# Side-chain swaps in a minibinder against a RelE/ParE family toxin

The target was a type II toxin-antitoxin system RelE/ParE family toxin from Streptomycetaceae.

Target sequence: MTYRLRLDPTVHADYRSLPDDARRDLAVCLLDALADPLAASTAYGVDDGVFRTIARGRVTGVIVIGDDTIALVQLTHLG

Starting binder sequence: NNNERKPAILIVKVTDENGNIVDQGVFLMKDRRDFEDAIILLIDEGVDMEIEVLDAEKFRAKYEDRLREGRAPFMAFIRRLKRLRRARQ

Folding the sequences together gives this model.
């Protein structure tokens, strides 16, 4: 299965606030999700298999899994 | 798992407000570290884009006439994204 990653523009402001190590943590999360989105994520609230949480280090994101896309729609950093 | 050394193809499509593709790059990434570095740089530019990662062994022939290798063509693409971002401000 091949997925395209979409980057929601509203998340970009949150990304600009990340330090360099958190930016790499996010990149790792996203690449893992592109390879196997369900294995790389956990449920976001009710597990519908569509809204998923990704996390590494101090960064947390919410992805939406579509037919052939993964969209990052929320980004949080506990820094 | 040896995916850290497995080459892959990175396709980046830059879109406008209507979803039309206004720029596109196709790049060979030698290993996982190259992908991480590329993702970091692409997200930092903040223009609307779609990113696809393909297995190079399966897809190289399909993209061979567009495929760019090495740091220089990728950084030239990043500089185009920087100009686009500034023009939209």

All structures and effects on binding were computed rather than measured, and each outcome reflects how a predicted interface was judged.

## Round 1: I39W

Binder Ile39, in the first helix, rested against Ala27 and Leu31 of a target helix. Compared with the parent sequence (the best design so far, here the starting one), I39W was predicted to bind worse and was dropped. Tryptophan reached target Leu5, Leu7, Ala27 and Leu30 and hydrogen-bonded to Tyr15. However, binder Ile40 lost its contacts with target Tyr15 and Ala27, and binder Glu50 its salt bridge to target Arg4, suggesting that the bulky ring displaced other interactions.

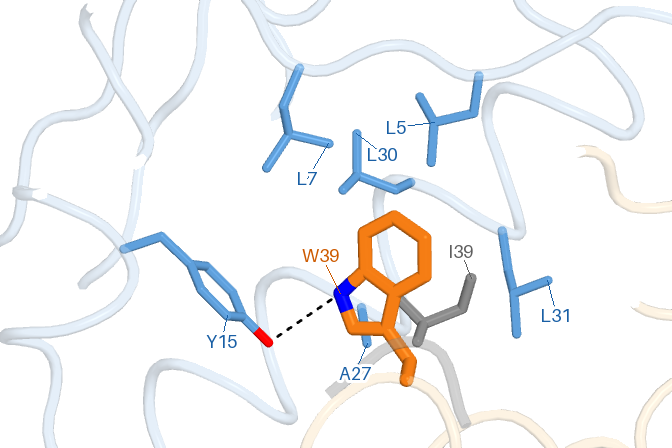
I39W, with the old side chain in gray, the new one in orange, and target Leu5, Leu7, Tyr15, Ala27, Leu30 and Leu31 in blue. The close-ups each come from a single predicted structure, whose polar contacts are dashed; the text counts only contacts that most of the models share.

## Round 2: E50D

Glu50, on the binder's third strand, touched target Arg4 and Arg6 and formed a salt bridge with Arg4. The computed binding verdict for E50D was steady, and the swap was not kept. Aspartate lost the Arg6 contact but held the salt bridge, which probably mattered more.

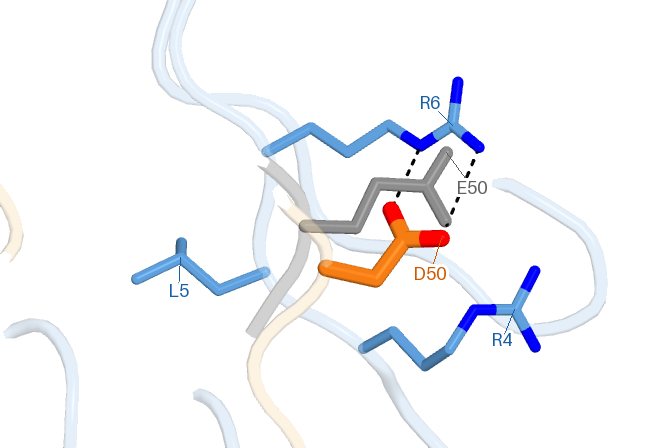
E50D beside target Arg4, Leu5 and Arg6.

## Round 3: D44A

Binder Asp44, late in the first helix, touched target Tyr15 and made a salt bridge with Arg23 and a backbone hydrogen bond with His12. Taken on its own, D44A appeared to favor predicted binding, and it entered the parent sequence. Alanine kept the Tyr15 contact and formed a backbone hydrogen bond with target Arg16, while binder Ile43 lost its bond to His12. These contacts did not readily explain the gain, although alanine suits a helix better and costs less to bury than aspartate.

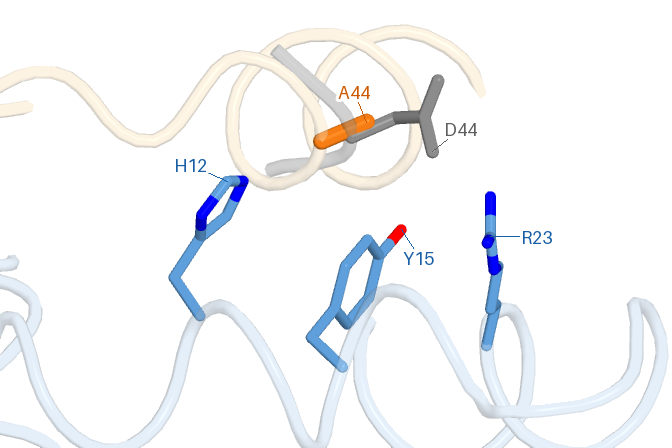
D44A with target His12, Tyr15 and Arg23.

## Round 4: T15F

Thr15, on the binder's first strand, had no stable contact with the target. Against the parent sequence, T15F was predicted to be equivalent and was set aside. The ring met target Arg6, and binder Met49 gained a backbone hydrogen bond to the same residue, but these additions apparently contributed little.

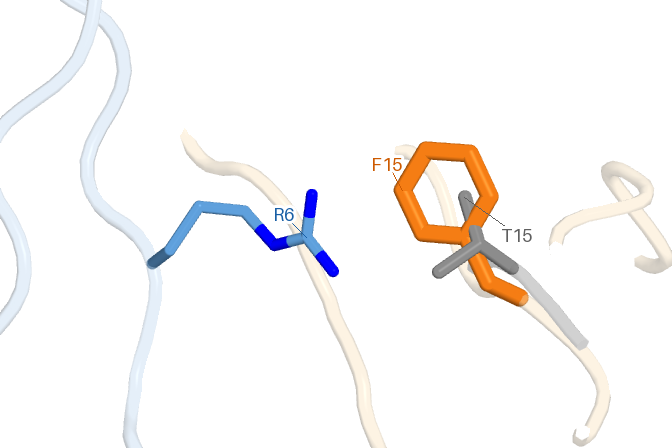
T15F and target Arg6.

## Round 5: E52H

Binder Glu52, on the third strand, lay against target Thr2 and Arg4. The verdict for E52H was that modelled binding worsened, so glutamate stayed. Histidine touched only Thr2. An acidic side chain probably suited the positively charged Arg4 better, even without a salt bridge.

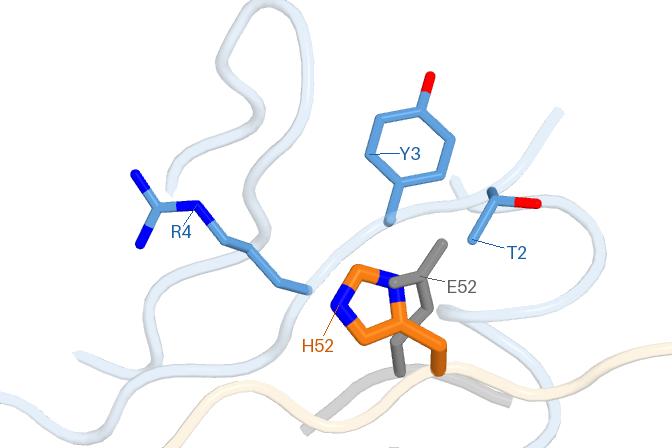
E52H near target Thr2, Tyr3 and Arg4.

## Round 6: R33M

Arg33, in the binder's first helix, leaned against target Arg24 despite their like charges. By itself, R33M appeared to disfavor predicted binding and was discarded. Methionine removed the repulsion but only grazed Arg24, suggesting that the arginine's contact was worth more than its charge cost.

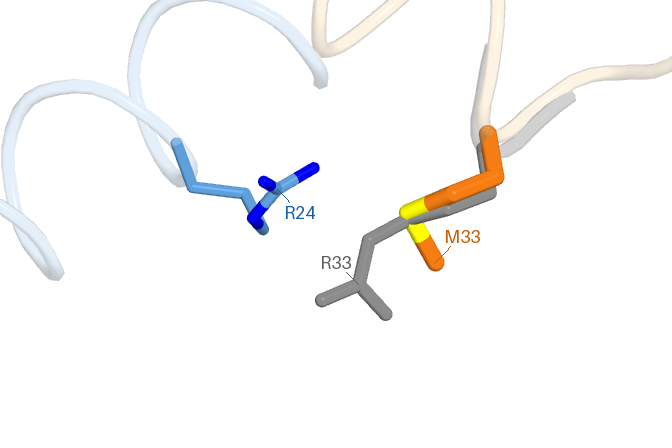
R33M opposite target Arg24.

## Round 7: E36L

Binder Glu36, one helical turn further on, formed a salt bridge with target Arg24 and touched Val28. Relative to the parent sequence, E36L was predicted to be far worse and was rejected. Leucine contacted target Ala27 and Val28 but could not pair with Arg24. Binder Arg32, Arg33 and Ile40 also lost contacts, so the salt bridge may have positioned this whole stretch of helix.

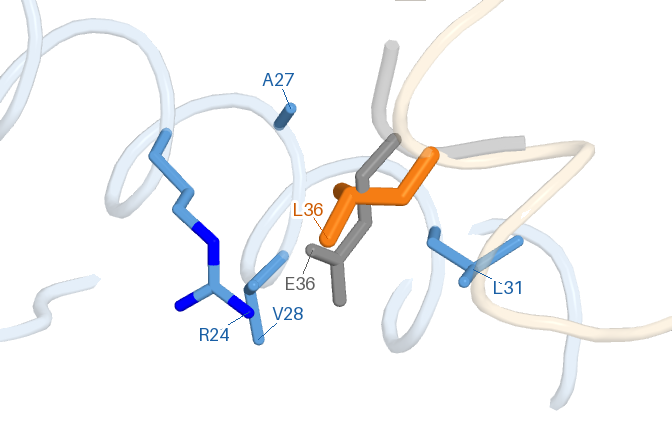
E36L among target Arg24, Ala27, Val28 and Leu31.

## Round 8: E50Q

In the current parent sequence, binder Glu50 formed salt bridges with both target Arg4 and Arg6. For E50Q, the computed verdict was weaker binding, and glutamate was retained. Glutamine merely touched Arg4, and the backbone hydrogen bond between binder Ile51 and target Leu5 disappeared. Because aspartate had been tolerated, the missing charge was the likely cause.

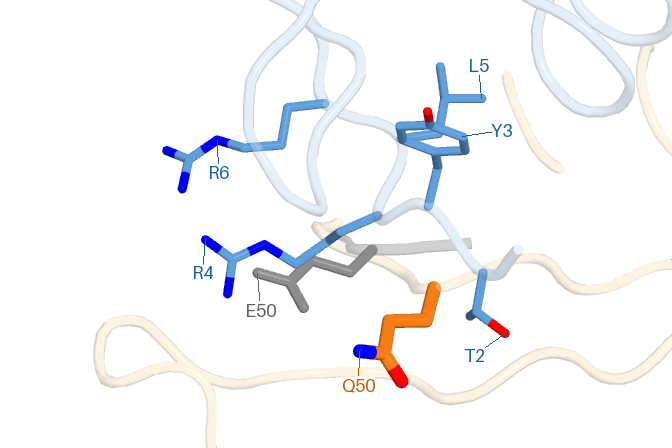
E50Q alongside target Thr2 through Arg6.

## Round 9: I40Y

Ile40, in the binder's first helix, sat against target Arg23, Arg24 and Ala27 and made a backbone hydrogen bond with Tyr15. In isolation, I40Y appeared to disfavor modelled binding and was not adopted. Tyrosine stayed against both arginines and hydrogen-bonded to target Asp20, but gave up Ala27 and Tyr15. Binder Arg32 and Arg33 lost contacts too, suggesting that the ring was too large for the site.

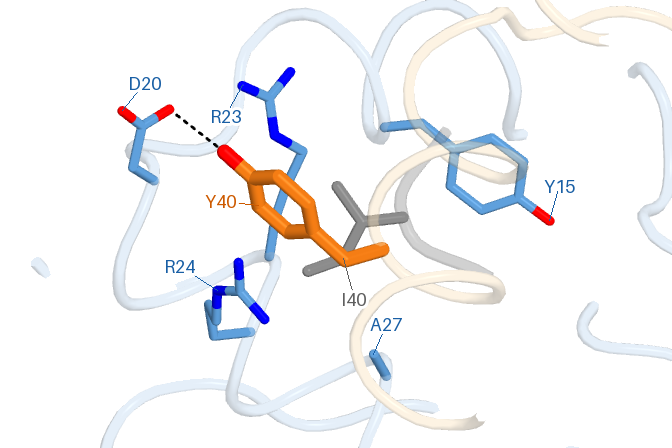
I40Y with target Tyr15, Asp20, Arg23, Arg24 and Ala27.

## Round 10: I43M

Binder Ile43, on the same helical face, contacted target Leu7 and Tyr15. I43M was predicted to bind better than the parent sequence and was carried forward with D44A. Methionine kept both contacts and also reached target Leu26 and Leu30. Its longer, flexible chain probably filled this hydrophobic pocket more fully, outweighing the loss of binder Gly46's hydrogen bond to target His12.

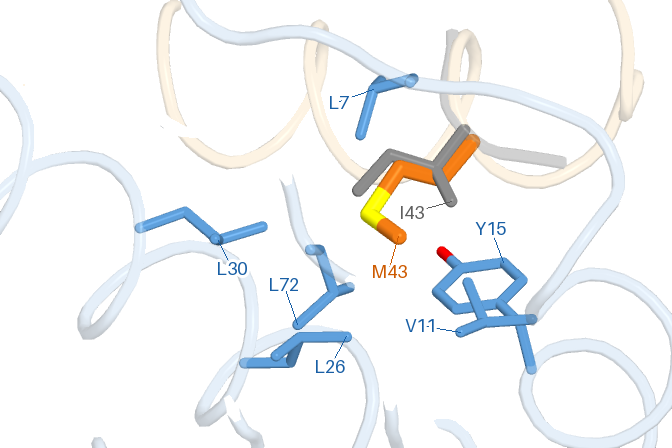
I43M amid target Leu7, Val11, Tyr15, Leu26, Leu30 and Leu72.

## Round 11: E45D

Glu45, at the end of the binder's first helix, only brushed target His12. The predicted verdict for E45D was worsened binding, and the swap was dropped. Aspartate made no lasting target contact, and binder Arg85 came near the like-charged target Arg16. The direct contacts explained little, but aspartate's lower helix propensity may have contributed.

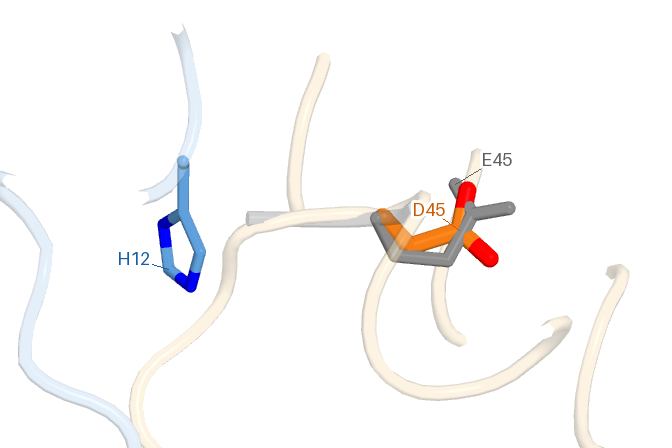
E45D and target His12.

## Round 12: F35A

Binder Phe35, in the first helix, rested on target Leu31. Taken alone, F35A appeared to favor computed binding, and it joined the parent sequence. Alanine still touched Leu31, which binder Glu36 now reached as well. Binder Gly46 regained its bond to target His12 and binder Leu54 met target Thr2, while binder Asp48 lost both a salt bridge to target Arg6 and its proximity to the like-charged Asp8. Removing the ring may have let the helix settle more snugly.

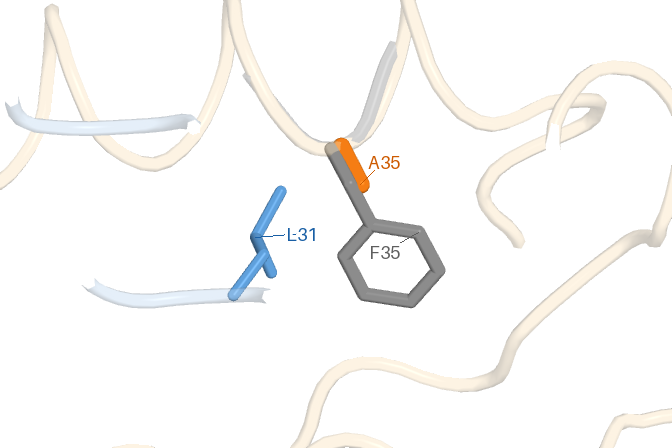
F35A next to target Leu31.

## Round 13: I39R

Binder Ile39 still lay against target Ala27 and Leu31. Set against the parent sequence, I39R was predicted to be far worse and was rejected. The variant could not be placed reliably on the target, so its contacts were unknown. Burying a long, charged side chain in this hydrophobic patch was probably too costly.

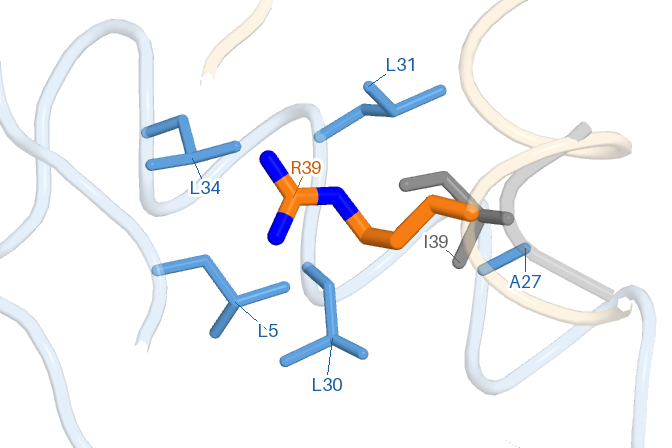
I39R overlaid on the parent's pose, with target Leu5, Ala27, Leu30, Leu31 and Leu34.

## Round 14: D48V

Asp48, in the binder loop before the third strand, touched target Pro9. The modelled binding verdict for D48V was unchanged, and aspartate stayed. Valine contacted target Asp8 instead. Binder Ile40 gained contact with target Ala27 while binder Gly46 lost its bond to target His12, changes that may have cancelled out.

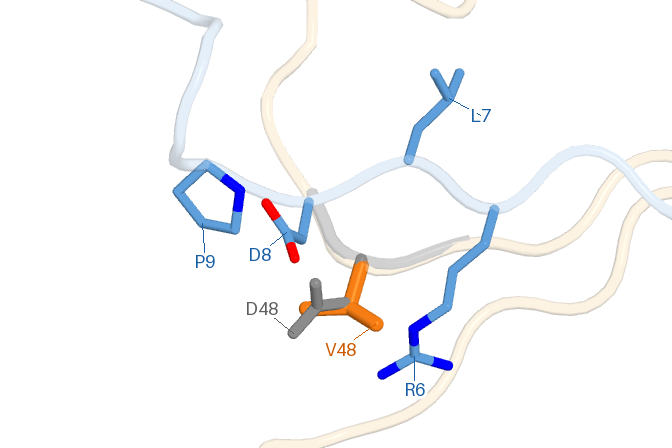
D48V beside target Arg6, Leu7, Asp8 and Pro9.

## Round 15: E50D

Binder Glu50, now in the F35A+I43M+D44A background, bridged target Arg4 and Arg6 and lay along Arg6. On its own, E50D appeared binding-neutral in the prediction and was not kept. Aspartate preserved both salt bridges, again suggesting that charge mattered more than length here.

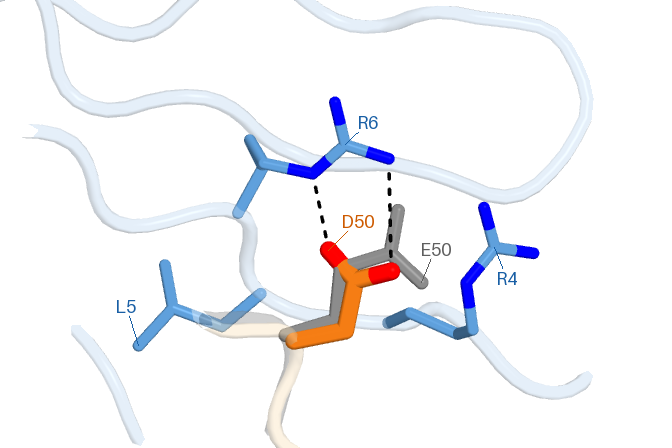
E50D with target Arg4, Leu5 and Arg6.

## Round 16: M49D

Met49, on the binder's third strand, touched target Leu7 and shared a backbone-to-backbone hydrogen bond with it. M49D was predicted to bind worse than the parent sequence and was discarded. Aspartate lost both interactions and only skimmed target Leu5 and Arg6. A charge beside the hydrophobic Leu7 probably loosened the strand pairing, and contacts gained elsewhere did not compensate.

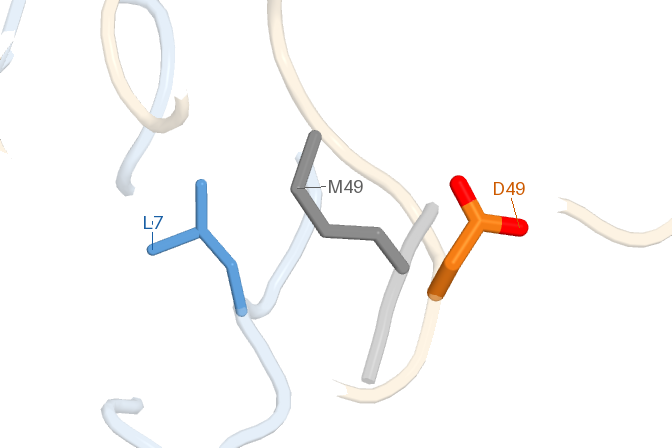
M49D and target Leu7.

## Round 17: R32F

Binder Arg32, early in the first helix, lay across target Leu31 and formed a salt bridge with target Asp32. The computed verdict for R32F was poorer binding, so arginine remained. Phenylalanine scarcely reached Leu31 and could not pair with Asp32, which likely accounted for the decline.

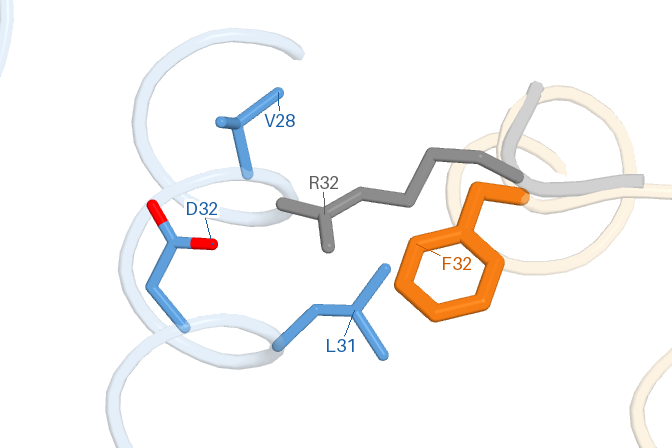
R32F near target Val28, Leu31 and Asp32.

## F35A+I43M+D44A

The best design overall combined F35A+I43M+D44A. It was predicted to bind far better than the starting binder, and its interface was modelled with confidence.

Final binder sequence: NNNERKPAILIVKVTDENGNIVDQGVFLMKDRRDAEDAIILLMAEGVDMEIEVLDAEKFRAKYEDRLREGRAPFMAFIRRLKRLRRARQ

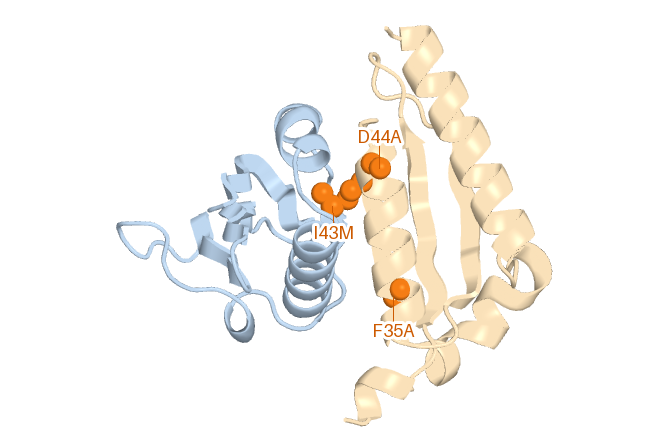
The final complex, with the target in pale blue, the binder in pale orange and the side chains of F35A+I43M+D44A as orange spheres.

## What the predictions favored against this target

The binder's first helix and third strand carried the interface. On the helix, the predictions favored hydrophobic side chains of moderate size: isoleucine at 39 against target Ala27 and Leu31, isoleucine at 40 beside target Arg23 and Arg24, and methionine at 43 reaching target Leu7, Tyr15, Leu26 and Leu30. Alanine was preferred to the starting residues at the flanking positions 35 and 44. On the strand, binder Met49 and Ile51 paired with the backbone of target Leu7 and Leu5.

Around this core, the predictions favored complementary charges: binder Arg32 for target Asp32, binder Glu36 for target Arg24, and either acidic residue at binder position 50 for target Arg4 and Arg6. Binder Arg33, Glu45 and Glu52 also outperformed the replacements tried.

The changes to avoid in the binder, by these predictions, were large aromatic rings at 39 or 40, a charged residue in place of Ile39 or Met49, and loss of the salt bridges at 32, 50 and especially 36.